The target was a DUF86 domain-containing protein from Lactobacillales. Its site was a mostly helical surface with adjoining loops, where hydrophobic side chains lay among polar and charged ones.

The target had this sequence: MRSQSLETDIAYLKDMVLYLDKAVAVLDKARRYNLPLDDDMVVDSIAMNLGQVGEQLSLGKLSEEVKQKYSDRINWVQIKGFRNFIYHNYSNLNFKIVEGILKESVPKTKESLYSIIRELEGEL

The starting design was a 65-residue minibinder that met the site with two helices and the loop between them: SEEEIKKELREEAQGKAARLLFAQEPGKKNYSAEEIEEIMERLAEAVDNDDPELVEKILEEVKNN

Computed backbone of the complex, before any changes:
């Protein structure tokens, strides 16, 4: 039995995409304005947006039903794990860590989120 | 300076680990925040000890998870 509407779950998934896009946009803006990429403001802003992706998996947000249904497409536990890592290690993050996350995991995660969103929207 | 070079080497190794750790492949081992922190510390120590073979071994362990 569903504990919340499909529309609500879709909204949380779209919020995850939003925060991934905002993290990339910080990097793009820093490059466009020739900011030092290792600037704490740049690193911290990227990290905050990446952490917010995992926040959508918190209790009471994205349903466990969706997480279980799509566990073969996206590693939900790992997304929450990197949110926990970021928040516990905020002062020790460096640009190379956040750049590493952005280079591969963000595009893969967005692709998986879009595929899930498309399927759920088809069920409405 | 040697200190600046080691800082750059530590960060480069940690960035490579982050890329591998946060690639979103289902079925791979899930690392806790504490385990990730330990991996990052192990990499920094290997760099500080001038042990590039250990750096590569740690990265390979993460890759082959």

Every structure here was computed, and every verdict rested on a prediction of the interface, with no affinity ever measured. Each variant was built on the best design so far, the incumbent, and compared with it.

The Q14F substitution was predicted to reduce affinity for the target sharply. In the binder's first helix, Gln14 had hydrogen-bonded to target Asn94 and rested against target Ile97. A phenylalanine ring could not supply that bond, which may have been the trouble, but the variant could not be placed reliably enough to read its contacts.

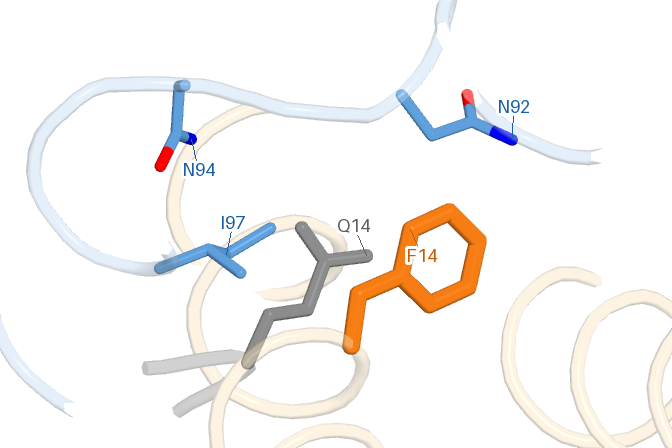
Q14F is shown with the old side chain gray, the new one orange, and target Asn92, Asn94 and Ile97 blue. Throughout, dashed lines are the polar contacts of just the one model drawn; a bond that most other predictions lack is treated as absent in the text.

Once E37K was introduced, the modelled interaction strengthened, and this variant became the incumbent. Glu37, in the binder's second helix, had touched only target Asn89. Lysine kept that contact and also reached target Phe85, perhaps because its long hydrocarbon stem suited an aromatic neighbour. Elsewhere, binder Phe22 gained contact with target Leu20, and binder Glu25 gained a backbone hydrogen bond to target Asn75.

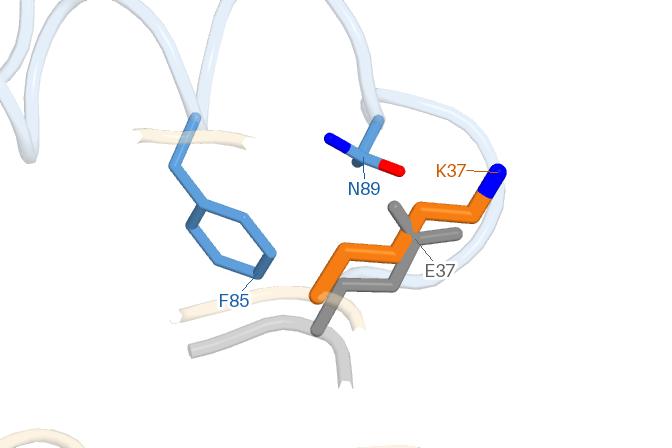
E37K is shown beside target Phe85 and Asn89.

The bottom line on E11T was much poorer predicted binding. Glu11, in the binder's first helix, had lain against target Asn94 and Lys96, and threonine kept only Asn94. A short, neutral side chain was presumably a poorer partner for the lysine, and its branching may also have suited the helix less. A new salt bridge from binder Glu25 to target Lys108 did not compensate.

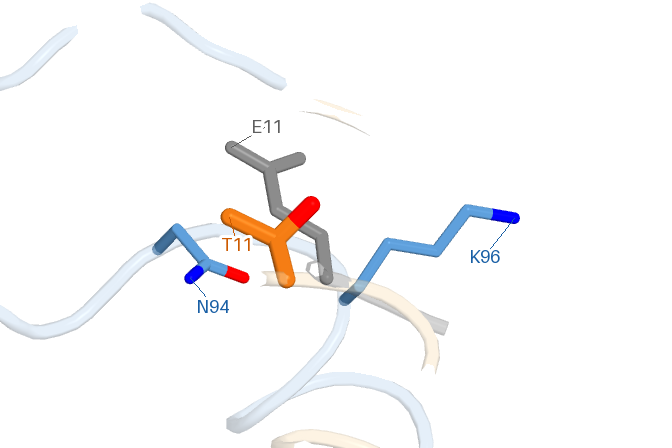
E11T is shown with target Asn94 and Lys96.

The N30L substitution lowered the computed affinity. From the binder's loop, Asn30 had hydrogen-bonded to target Asn75 while touching target Val77. Leucine still met the valine but had no polar group for the bond. That loss was a likely cause, although contacts along the binder's first helix shifted too.

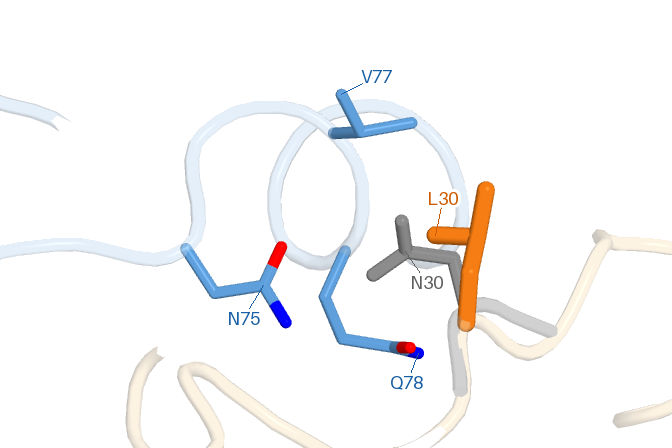
N30L appears with target Asn75, Val77 and Gln78.

With I36V in place, the predicted interaction weakened greatly. Ile36, in the binder's second helix, had spanned two target rings, Phe82 and Phe85. Valine, one carbon smaller, reached only Phe85, and the backbone hydrogen bond between binder Glu25 and target Asn75 also disappeared. Apparently this position needed reach as well as hydrophobicity.

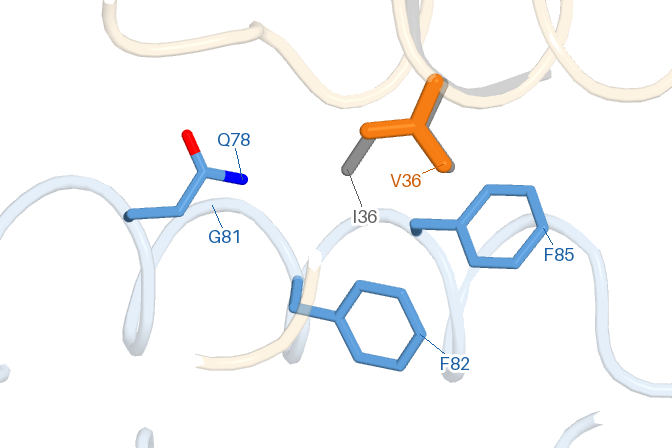
I36V appears beside target Gly81, Phe82 and Phe85.

For R19Q, the verdict was improved binding in the model, and the change was carried forward with E37K. Arg19, in the binder's first helix, had contacted target Gly100 and made a backbone hydrogen bond to target Ser105. Glutamine preserved both and added contact with target Glu104. Although arginine might seem the natural partner for a glutamate, the shorter polar side chain seemed to fit better.

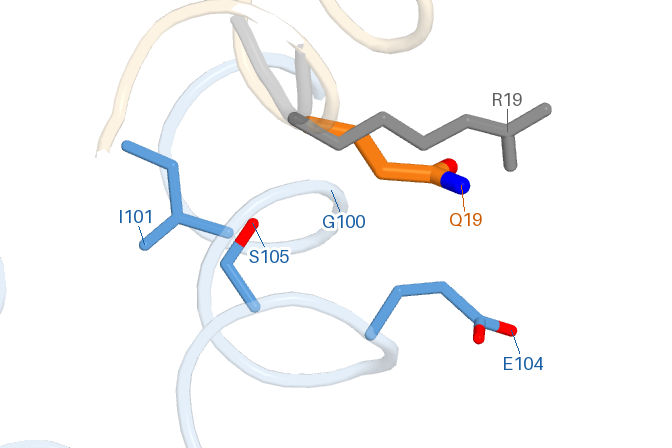
R19Q is shown with target Gly100, Glu104 and Ser105.

The I36S substitution cut predicted affinity severely. Like valine, serine retained target Phe85 and lost Phe82, and this time binder Ala23 also parted from target Ile79. A small hydroxyl-bearing side chain probably offered the two rings too little nonpolar surface.

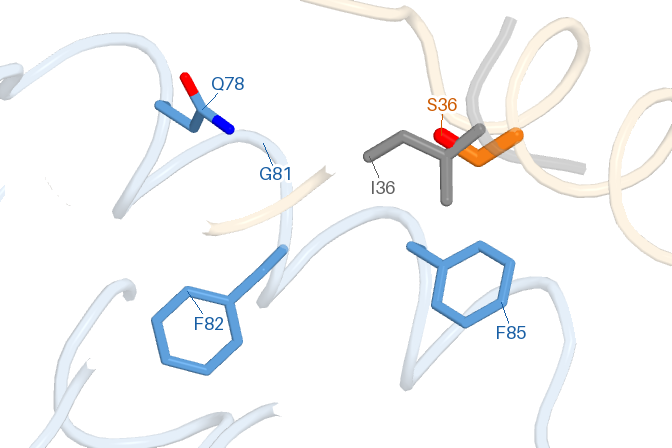
I36S is drawn beside target Gly81, Phe82 and Phe85.

Once F22V was introduced, the computed interaction became far weaker. From the binder's first helix, Phe22 had nestled among target Leu20, Leu50, Phe82, Ile101 and Ser105. Valine kept the last three and picked up target Glu104, but reached neither leucine. This suggested a hydrophobic pocket too deep for it to fill.

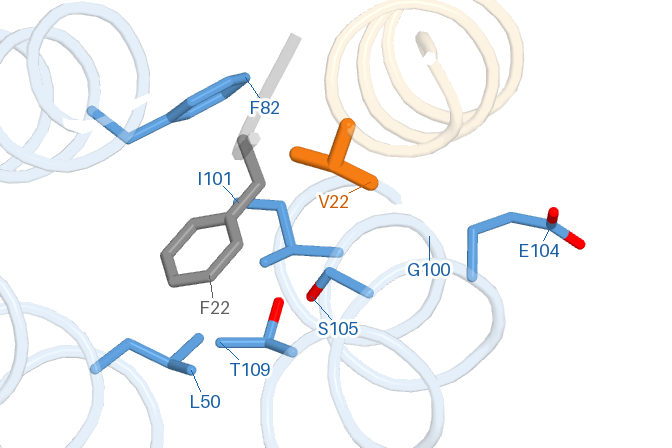
F22V is shown among target Leu50, Phe82, Ile101, Glu104 and Ser105.

The upshot of E25R was poorer predicted binding. In the incumbent, Glu25 of the binder's loop formed a salt bridge with target Lys108. Arginine gave that up and instead lay against target Asn75 and Gln78, with a backbone hydrogen bond to the former. Those contacts apparently could not repay the loss of the charge pair and of several contacts elsewhere, including binder Pro26 with target Ile74.

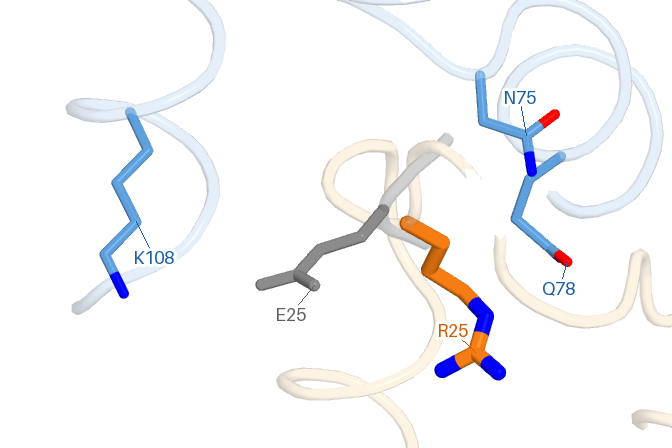
E25R appears with target Asn75, Gln78 and Lys108.

The I36M substitution reduced the expected affinity, though less drastically than valine or serine had. Methionine held both target Phe82 and Phe85 and added Gly81, but neighbouring binder Lys37 lost touch with Phe85. Reaching both rings seemed to be only part of the requirement, and isoleucine's stiffer, branched shape may have been the rest.

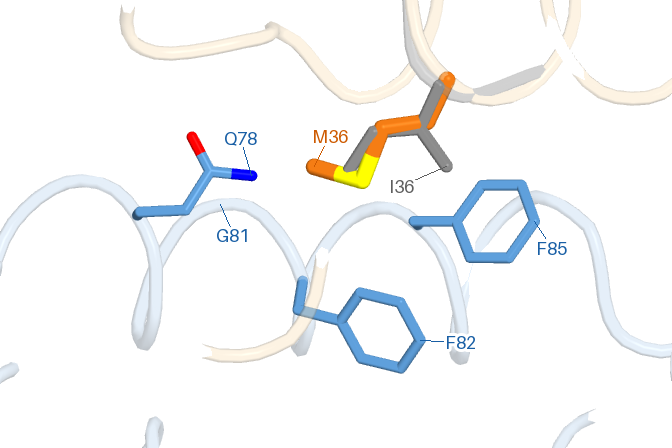
I36M is shown beside target Gly81, Phe82 and Phe85.

After the Y31L change, the modelled interaction weakened. Tyr31, in the binder's loop, had made a backbone hydrogen bond to target Gln78, whereas leucine made no lasting contact with the target. Several contacts from the binder's first helix also vanished, so the tyrosine ring may have helped hold the loop and its surroundings in position.

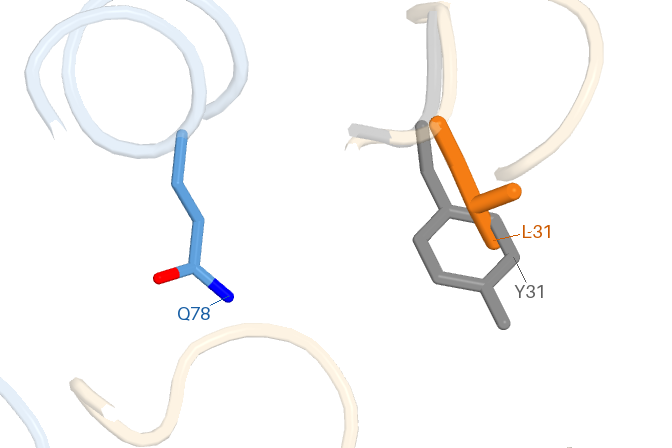
Y31L is drawn with target Gln78.

The bottom line on A18V was far poorer computed binding. Ala18, in the binder's first helix, had sat against target Ile97 and Ile101. Valine kept both and added target Phe82, but binder Leu21 lost that same ring, and binder Phe22 lost target Leu20 and Leu50. The extra bulk plausibly propped the helix away from the pocket, so that one new contact cost others nearby.

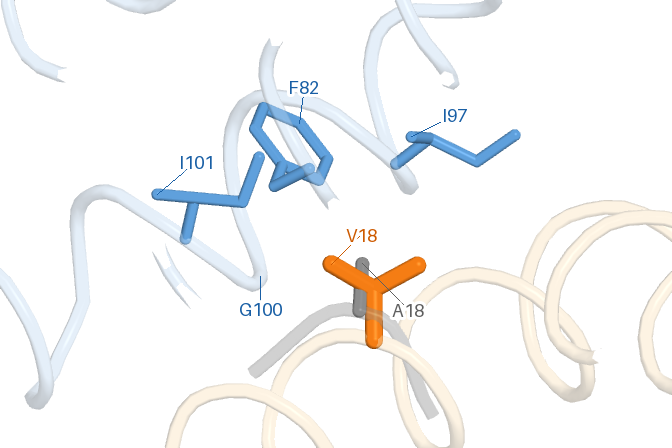
A18V appears among target Phe82, Ile97 and Ile101.

The Q19L substitution was predicted to reduce affinity steeply. Like glutamine, leucine touched target Gly100 and Glu104 and made the backbone hydrogen bond to target Ser105, so the contacts did not explain the result. One possibility was that a nonpolar tip sat poorly beside the charged glutamate.

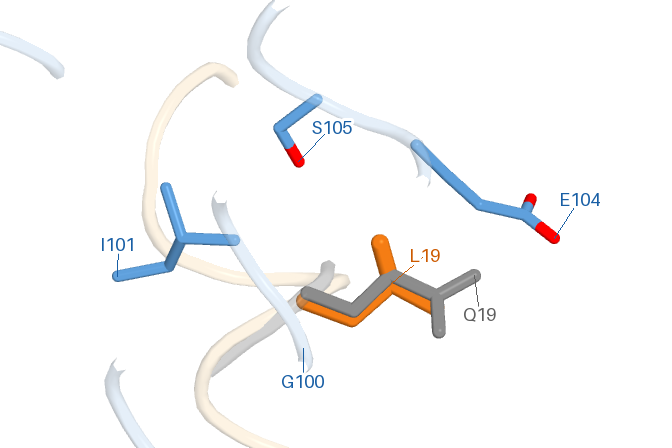
Q19L is shown with target Gly100, Glu104 and Ser105.

Once Q24G was introduced, the predicted interaction grew stronger, making this the new incumbent. Gln24, in the binder's loop, had leaned on target Gln78, which glycine only grazed. The backbone hydrogen bond from binder Gln19 to target Ser105 went as well. These losses could not account for a gain, but glycine's backbone freedom may have let the loop settle more comfortably.

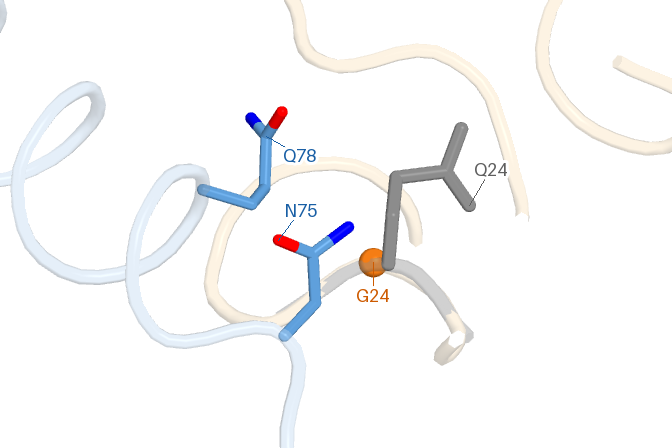
Q24G appears beside target Asn75 and Gln78.

For Q19E, the verdict was essentially unaffected binding in the model, and the incumbent kept its glutamine. Glutamate met the same target residues, Gly100 and Glu104, while bringing a like charge close to the latter. Taken with the arginine and leucine results, this suggested that size and polarity mattered more here than charge.

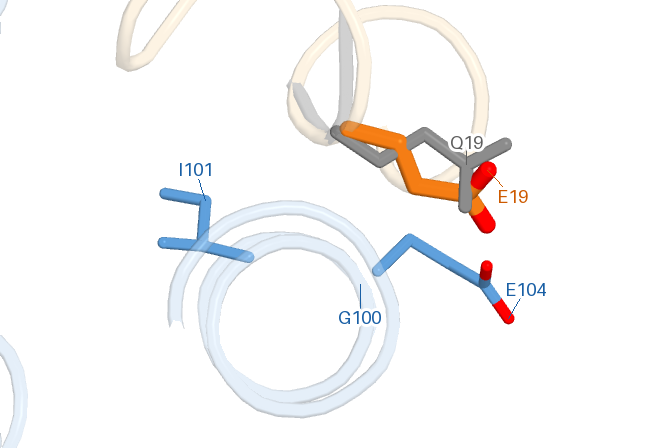
Q19E is drawn with target Gly100, Ile101 and Glu104.

The F22N substitution greatly reduced predicted affinity. In the incumbent, binder Phe22 contacted target Leu20, Leu50, Val53, Phe82, Ile101 and Ser105. With asparagine, no trustworthy bound arrangement emerged. Being both smaller and polar, it was presumably ill suited to a pocket that valine had already failed to fill.

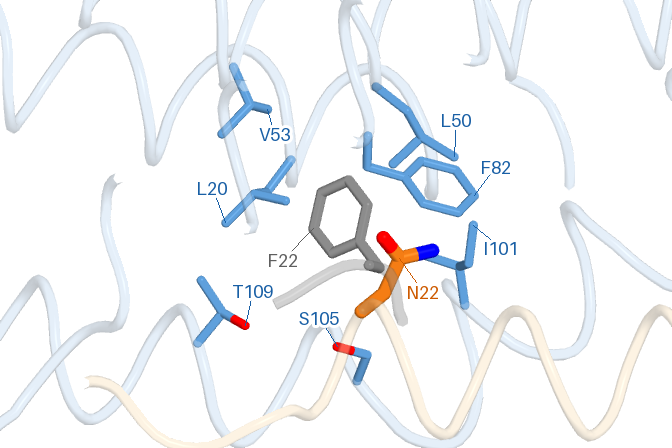
F22N is laid onto the incumbent's pose, among target Leu20, Leu50, Val53, Phe82 and Ile101.

The best design overall therefore carried E37K+R19Q+Q24G. It ranked far above the start, and its interface was predicted with confidence.

Its sequence was: SEEEIKKELREEAQGKAAQLLFAGEPGKKNYSAEEIKEIMERLAEAVDNDDPELVEKILEEVKNN

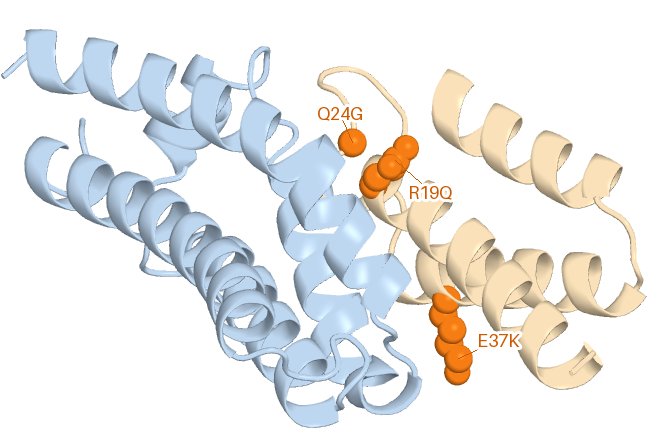
The final complex is shown with the target pale blue, the binder pale orange, and the changed positions of E37K+R19Q+Q24G as orange spheres.

So what did this target want from a binder? The predictions favored a closely fitted hydrophobic centre: a large aromatic side chain at binder position 22 reaching target Leu20 and Leu50, isoleucine at 36 spanning target Phe82 and Phe85, and a small alanine at 18 against target Ile97 and Ile101.

Around that centre, they favored binder Gln14 and Asn30 as hydrogen-bond partners for target Asn94 and Asn75, and binder Glu11 and Glu25 near the target's lysines. They also preferred lysine at binder position 37, a medium-length polar residue at 19, and a loop with glycine at 24 and tyrosine at 31. The things to avoid, by these predictions, were shrinking the hydrophobic anchors, crowding position 18, reversing the charge at 25, and trading the polar side chains at 14, 19 or 30 for greasy ones.